Designing a nanobody against a DUF1659 protein

The target was a DUF1659 domain-containing protein from Lactobacillaceae.

Target sequence: MQTNWQKTTITFILGTDDQPAKITLQHAIAAPDAKQVAAFGGYLAGLTGLPFRTALVATQNAVA

Starting nanobody, numbered sequentially: QVQLVESGGGLVQPGGSLRLSCAASGFTSSIRIMAWFRQAPGKEREGVSWLGVRTGKTTYVDSVKDRFTISRHNANNTVYLQMNMLKPEDTAIYYCAAFVLYRGSGVLDYTIYWGQGTQVTVSS

Modelled complex:
Amino acid sequence: MQTNWQKTTITFILGTDDQPAKITLQHAIAAPDAKQVAAFGGYLAGLTGLPFRTALVATQNAVA
Amino acid sequence: QVQLVESGGGLVQPGGSLRLSCAASGFTSSIRIMAWFRQAPGKEREGVSWLGVRTGKTTYVDSVKDRFTISRHNANNTVYLQMNMLKPEDTAIYYCAAFVLYRGSGVLDYTIYWGQGTQVTVSS
């Protein structure tokens, strides 16, 4: 059985417990490297002035 | 709703310069990041440069660092990308993007708006 990548979505969680913020990239590359994701989270923190908390990566693959 | 219009693309020789412009209109007061992305033929769209609208901070990918400069005219929500020392590998469609803050029911959420793109071709 083969799978075909269709899309990857990355949601960056920023801010504080009291004021969480999120930024979603809906058309990210397949299989993003954890270091690249963390580095971009740092960019977003610097750009927004909000602390970077974590990133959630969701990948959709088609089967057959 | 935010509309973005890029301009300034064109054909240039290696080593040359171009200045791209991106004019934002609509609900621009909630824009928090202005950015440039590019997509070369057969490649995925990649980030190039980002500007934090409120922080003034700028960030660049390594491949364009020291050659490209992102800047902003505060009064009119226009962002620029000055591209110097252009190389054939810089050939791409360049897209402006705006990261817009939505402040609904207590959750901060960002929506990304894209321009239509402007072609930059660096002929060897």
């Amino acid at each position: 059985m083969q799978t075909n990548w269709q899309k990857t979505t990355i949601t960056f969680i920023l801010g504080t417990d009291d004021q969480p913020a999120k930024i979603t990239l809906q058309h990210a590359i397949a299989a993003p490297d954890a270091k690249q994701v963390a580095a971009f989270g740092g960019y977003l923190a610097g750009l927004t002035g909000l602390p970077f908390r974590t990133a959630l990566v969701a990948t959709q693959n088609a089967v057959a | 709703q935010v509309q973005l219009v890029e301009s300034g693309g064109g054909l240039v020789q290696p080593g040359g310069s171009l200045r791209l412009s991106c004019a934002a209109s609509g609900f621009t007061s909630s824009i928090r990041i202005m950015a440039w992305f590019r997509q070369a033929p057969g490649k995925e769209r990649e980030g190039v440069s980002w500007l934090g609208v409120r922080t003034g901070k700028t960030t660049y990918v390594d491949s364009v660092k020291d050659r490209f400069t992102i800047s902003r005219h505060n009064a009119n929500n226009t962002v620029y990308l000055q591209m110097n020392m252009l190389k054939p590998e810089d050939t791409a469609i360049y897209y402006c993007a705006a990261f817009v803050l939505y402040r609904g029911s207590g959750v901060l959420d960002y929506t990304i708006y894209w321009g239509q793109g402007t072609q930059v071709t660096v002929s060897s």

All structures and binding outcomes here were estimated by computation, and none was measured.

Mutant 1. The first change was leucine 108 to serine, in the binder's CDR3. Leu108 had rested against target Gln19 and Ala21, with backbone hydrogen bonds to Pro20 and Lys22. Once serine was introduced, the nanobody became a tighter binder in the prediction, and this mutant became the parent sequence. Ser108 kept the backbone bonds and the Ala21 contact. Binder Val107 gained target Pro20, while binder Trp50 lost target Tyr43. Backbone pairing with this strand probably mattered more than a large side chain.

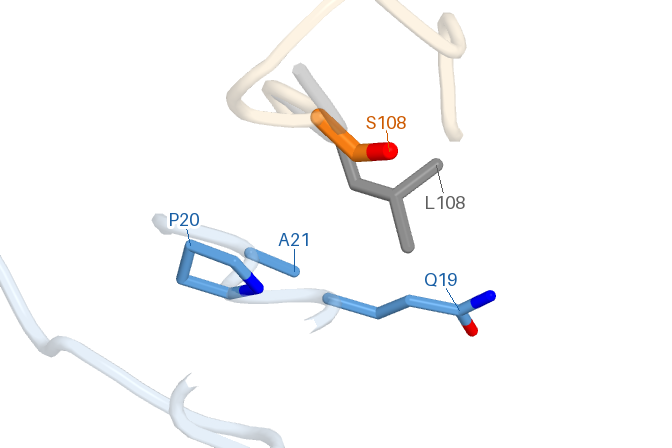
Leucine 108 to serine, with the old side chain gray, the new one orange, and target Gln19, Pro20 and Ala21 blue. Here and below, any dashes link polar atoms that lie close in one sampled model; the text counts only contacts that most of the models share.

Mutant 2. The binder's serine 108, paired with target Pro20 and Lys22, was changed to arginine. All told, this variant was predicted to bind more weakly, and serine stayed. Arg108 hydrogen-bonded to the backbone of target Gln19, but its own backbone bond to Pro20 disappeared, as did binder Val107's contact there. The long, charged side chain may have disturbed the strand pairing.

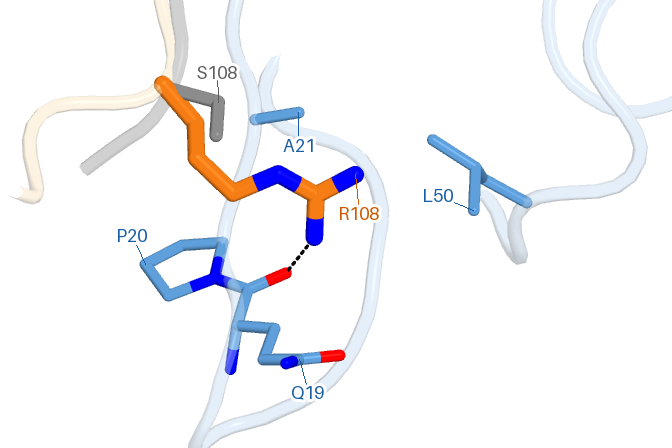
Serine 108 to arginine beside target Gln19, Pro20, Ala21 and Leu50.

Mutant 3. Two CDR3 changes came together: glycine 106 to alanine and tyrosine 110 to aspartate. Gly106 had only grazed target Pro20, whereas Tyr110 lay against Ile23 and paired with the Lys22 backbone. Weaker binding was computed, and the pair was dropped. The binder shifted, Asp110 hydrogen-bonded to target Gln26, and Ala106 made no lasting contact. Replacing a ring with a charge beside nonpolar Ile23 was a plausible cause, though neither change was tested alone.

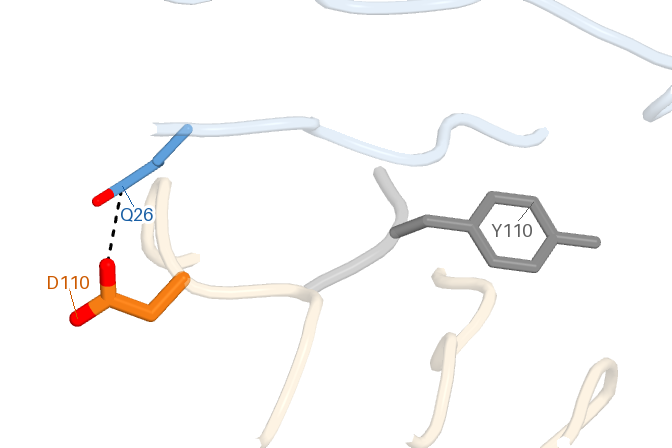
Tyrosine 110 to aspartate near target Gln26, with the old binder superimposed on the new pose.

Mutant 4. Phenylalanine 99, a CDR3 residue touching target Ile23, was changed to aspartate. In the calculations this appeared to compromise binding severely, and it was rejected. No reliable complex was found. A carboxylate is costly to remove from water, and this hydrophobic surface probably offered nothing in return.

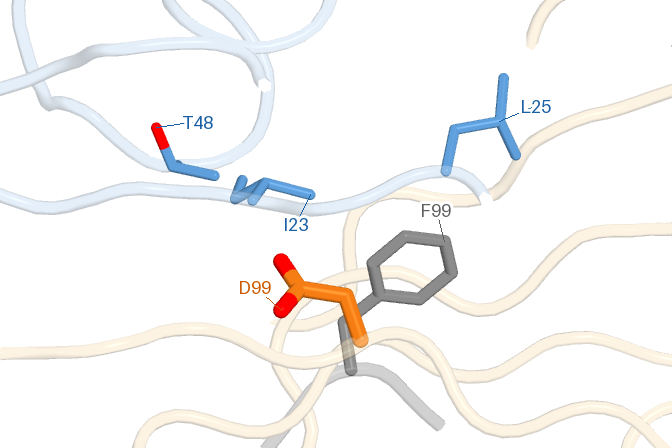
Phenylalanine 99 to aspartate, with target Ile23, Leu25 and Thr48.

Mutant 5. Isoleucine 112, in CDR3 at the margin of target Thr24 and Leu25, was changed to threonine. With threonine in place, the nanobody was modelled as a weaker binder, so the parent sequence stood. Thr112 hydrogen-bonded to the target's Thr24 backbone, but binder Ser108 lost Ala21 and binder Asp109 lost Lys22. The new bond apparently did not repay the looser fit further along the strand.

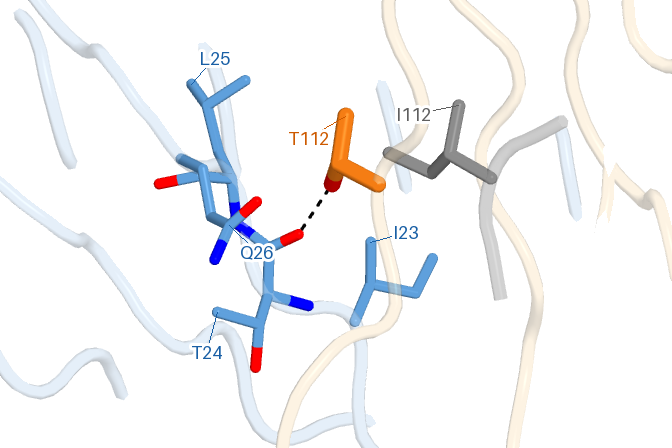
Isoleucine 112 to threonine beside target Ile23 through Gln26.

Mutant 6. The same lightly engaged isoleucine 112 was changed to valine. Overall, the variant was expected to bind far more weakly and was discarded. It could not be placed on the target with confidence. Isoleucine's faint contacts did not explain so large an effect from one missing carbon.

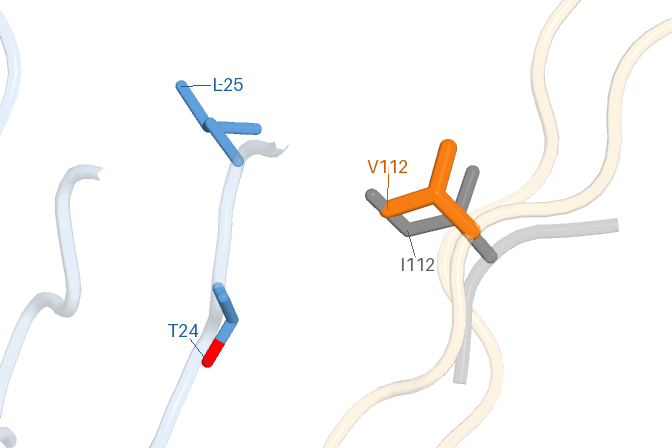
Isoleucine 112 to valine near target Thr24 and Leu25.

Mutant 7. Glycine 52 to alanine, in CDR2, was combined with serine 108 to isoleucine. Gly52 had brushed target Leu47, and Ser108 had paired with Pro20 and Lys22. The computed result was weaker binding, and neither change was kept. The binder sat differently: Ala52 touched target Leu47 and hydrogen-bonded through its backbone to Tyr43, while Ile108 met Ile23 and paired with Thr24. The altered strand register may have been less favorable, but either change could have caused it.

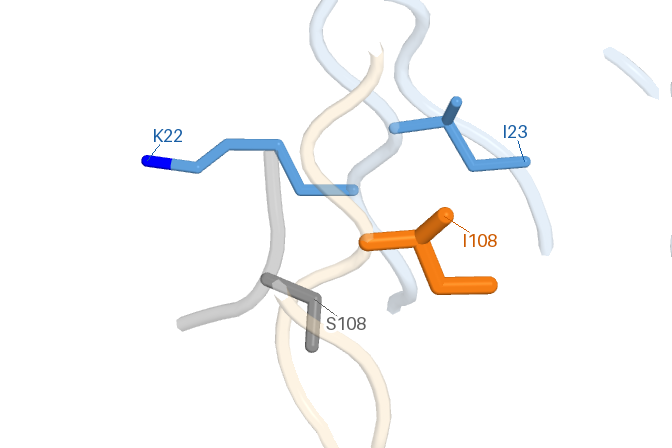
Serine 108 to isoleucine near target Lys22 and Ile23, with the old binder overlaid on the new pose.

Mutant 8. Threonine 55 to glycine, in CDR2, came with valine 107 to proline, in CDR3. Thr55 had hydrogen-bonded to the target's Leu47 backbone and touched Leu47 and Thr48; Val107 had leaned on Pro20 and Lys22. By prediction, the pair appeared to damage binding heavily and was set aside. No dependable arrangement emerged. Glycine removed a hydroxyl and proline constrained the backbone beside the paired strand, so either might have been responsible.

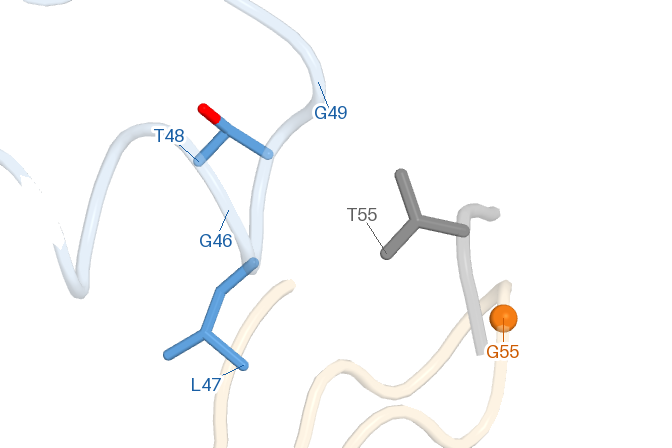
Threonine 55 to glycine beside target Gly46 through Gly49.

Mutant 9. Tryptophan 50, a CDR2 residue lying against Phe40 and Leu47 of the target helix, was changed to tyrosine. This substitution made the nanobody a tighter binder in the model and entered the parent sequence. Tyr50 kept both partners. Binder Phe99 gained target Leu25 and binder Glu44 gained Ala28, though Asp109 lost its contact with target Lys22. The smaller aromatic ring perhaps let the surfaces settle closer together.

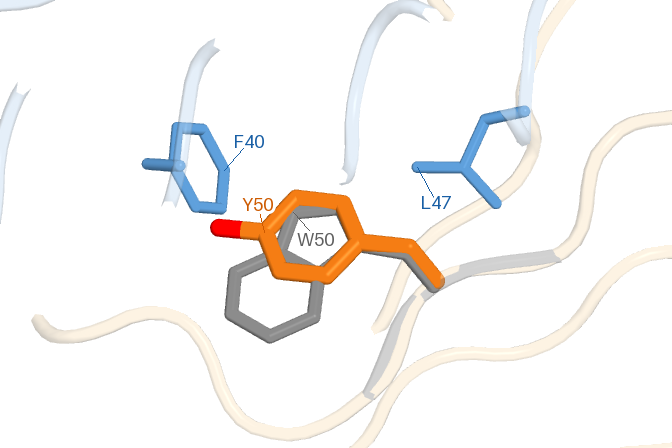
Tryptophan 50 to tyrosine against target Phe40 and Leu47.

Mutant 10. Aspartate 109 to methionine was paired with isoleucine 112 to asparagine. These CDR3 residues had made only glancing contact, Asp109 with target Lys22 and Ile112 with Thr24 and Leu25. On balance, the variant was predicted to bind more strongly, and both changes were carried forward. Met109 lay against Lys22. Asn112 paired with the Thr24 backbone, touched Leu25 and hydrogen-bonded to the Gln26 backbone. In the binder's framework, Phe37 reached target Phe40 and Arg45 bonded to the His27 backbone, although CDR1 and CDR2 lost some contact with the helix. Longer strand pairing probably helped, but the credit could not be divided.

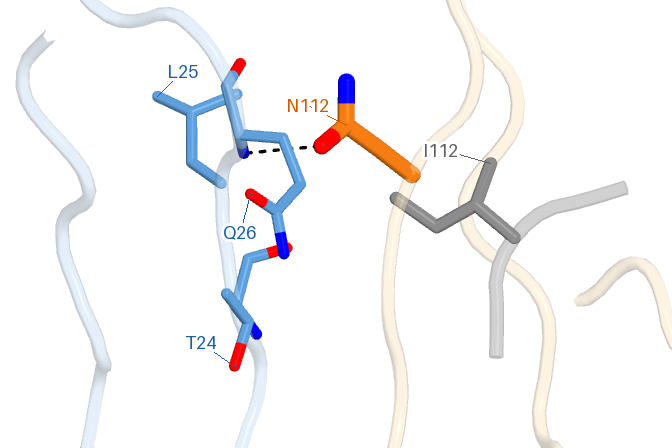
Isoleucine 112 to asparagine beside target Thr24, Leu25 and Gln26.

Mutant 11. The binder's phenylalanine 99 was changed to threonine, and asparagine 112 to glutamine. Phe99 had touched target Ile23, Leu25 and Phe40, and Asn112 had engaged Thr24 through Gln26. Much weaker binding was computed, leaving the parent sequence unchanged. The complex could not be modelled reliably. Losing the ring may have sufficed, so glutamine could not be judged separately.

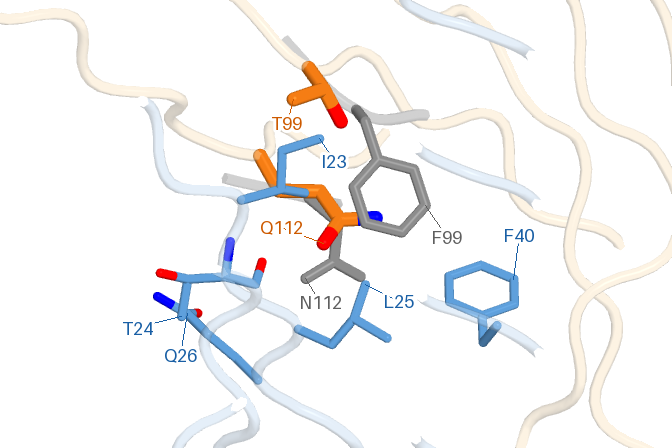
Phenylalanine 99 to threonine and asparagine 112 to glutamine, with target Ile23 through Gln26 and Phe40.

Mutant 12. The binder's phenylalanine 99, set among target Ile23, Leu25 and Phe40, was changed to asparagine. In the prediction this appeared to undermine binding badly, and it was not retained. Again there was no trustworthy complex. Since asparagine is neutral, charge alone was unlikely to explain the aspartate result; the site seemed to need nonpolar bulk.

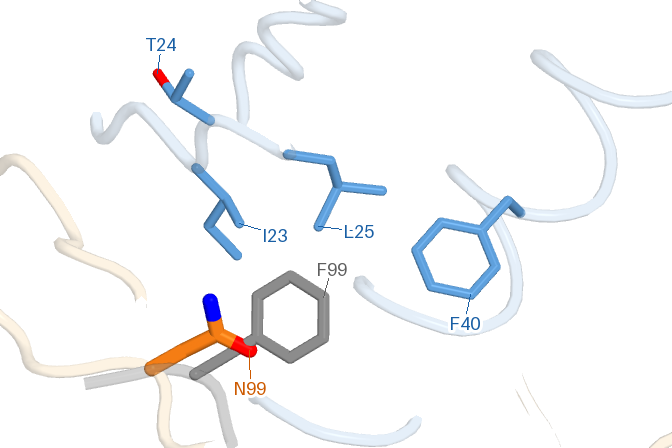
Phenylalanine 99 to asparagine, with target Ile23, Thr24, Leu25 and Phe40.

Mutant 13. Isoleucine 33 to tyrosine, in CDR1, accompanied valine 107 to glycine, in CDR3. Ile33 had touched target Leu47, and Val107 had covered Pro20 through Lys22. With both introduced, the nanobody became a far weaker predicted binder, and both were abandoned. Its placement was uncertain. Tyrosine may have crowded the helix, or glycine may have loosened the loop.

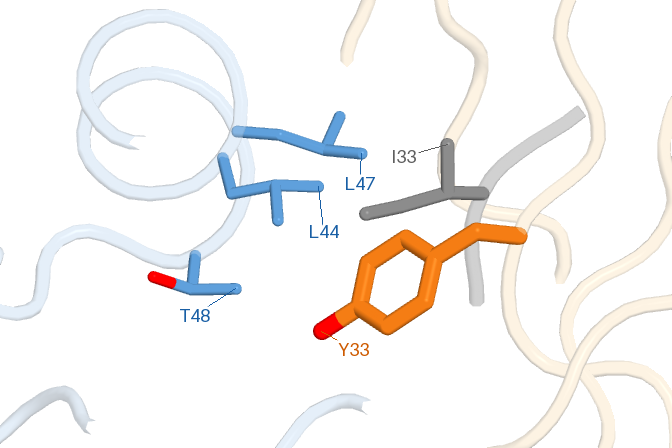
Isoleucine 33 to tyrosine near target Leu44, Leu47 and Thr48.

Mutant 14. Lysine 57 to methionine, in CDR2, was combined with phenylalanine 99 to asparagine. Lys57 had skimmed target Gly46 and Leu47, while Phe99 bridged the target's strand and helix. Taken together, the changes were expected to weaken binding greatly and were rejected. No convincing complex resulted. Asparagine alone had done the same, so this showed only that methionine did not rescue it.

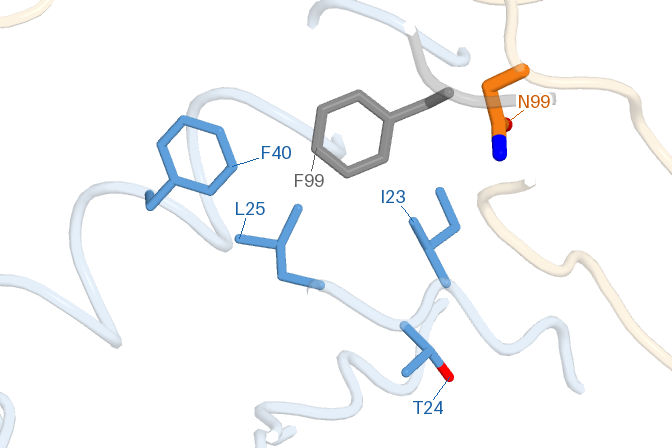
Phenylalanine 99 to asparagine beside target Ile23 through Leu25 and Phe40.

Mutant 15. Threonine 59 to tryptophan, in CDR2, came with serine 108 to leucine, restoring the starting residue. Thr59 had touched target Tyr43; Ser108 had touched Ala21 and paired with Pro20 and Lys22. Tighter binding was computed, and this became the parent sequence. Trp59 lay against Tyr43, and Leu108 kept the pairing while regaining Gln19. Binder Thr55, Gly106 and Tyr110 gained contacts with target Leu47, Gln19 and Leu50, respectively, while Val107 lost Lys22. A broader ring against Tyr43 may have helped, or leucine may have suited the altered interface; the two were not separated.

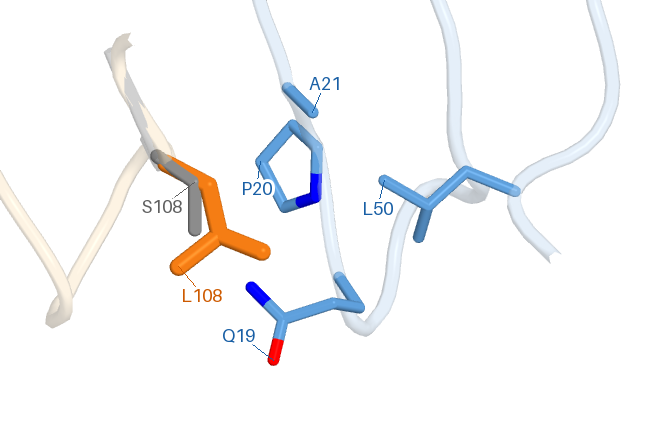
Serine 108 to leucine beside target Gln19, Pro20, Ala21 and Leu50.

Mutant 16. The binder's phenylalanine 99, still touching target Ile23, Leu25 and Phe40, was changed to tyrosine. According to the modelling, this appeared to impair binding sharply, so phenylalanine stayed. Tyr99 kept Ile23 and Leu25 but lost Phe40. Binder Ile33, Phe37 and Arg45 also lost contacts, despite gains by Thr55 and Lys57 on the helix. The added hydroxyl probably fitted poorly in a snug, nonpolar site.

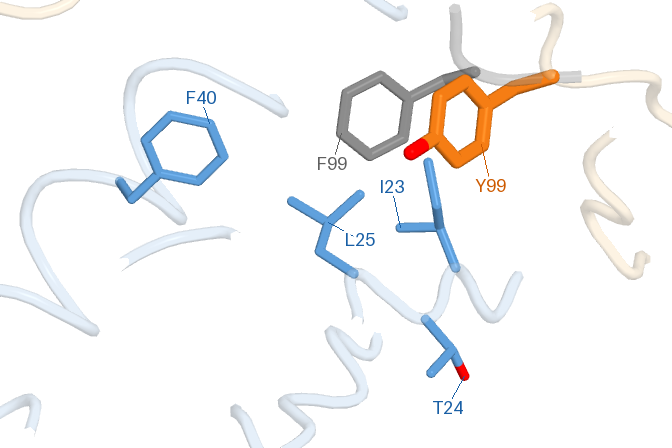
Phenylalanine 99 to tyrosine among target Ile23, Thr24, Leu25 and Phe40.

The best design was mutant 15, which had a confidently modelled interface and was predicted to bind far better than the start. It differed from the start at Tyr50, Trp59, Met109 and Asn112.

Final sequence: QVQLVESGGGLVQPGGSLRLSCAASGFTSSIRIMAWFRQAPGKEREGVSYLGVRTGKTWYVDSVKDRFTISRHNANNTVYLQMNMLKPEDTAIYYCAAFVLYRGSGVLMYTNYWGQGTQVTVSS

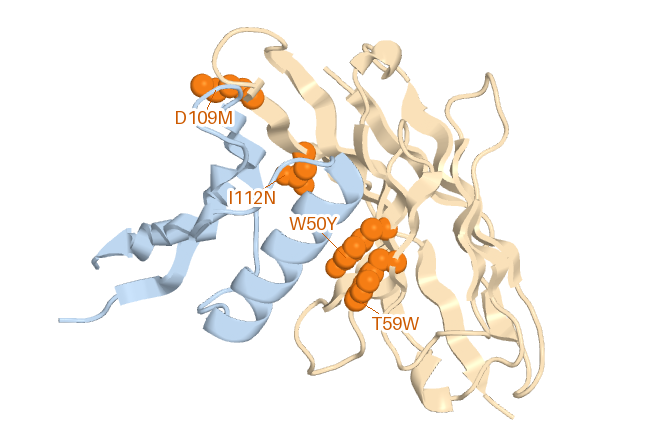
The final complex, with the target pale blue, the binder pale orange, and side chains differing from the start as orange spheres.

The predictions favored a binder that gripped both the target's strand and its helix. Binder Phe99 joined the two at target Ile23, Leu25 and Phe40, and every replacement tried was strongly disfavored, even tyrosine. Along the strand, binder residues 108, 110 and 112 paired with the target backbone from Pro20 to Thr24. Serine or leucine suited position 108, depending on context, and Tyr110 covered target Ile23. Asn112, introduced with Met109, was favored, whereas threonine and valine at 112 were not. Against the helix, the predictions favored aromatic binder residues, Tyr50 and, with less direct evidence, Trp59, supported by Ile33 and Thr55 at target Leu47. They argued against polar groups at 99, arginine at 108, and combinations that shifted the strand pairing or put glycine or proline at 107.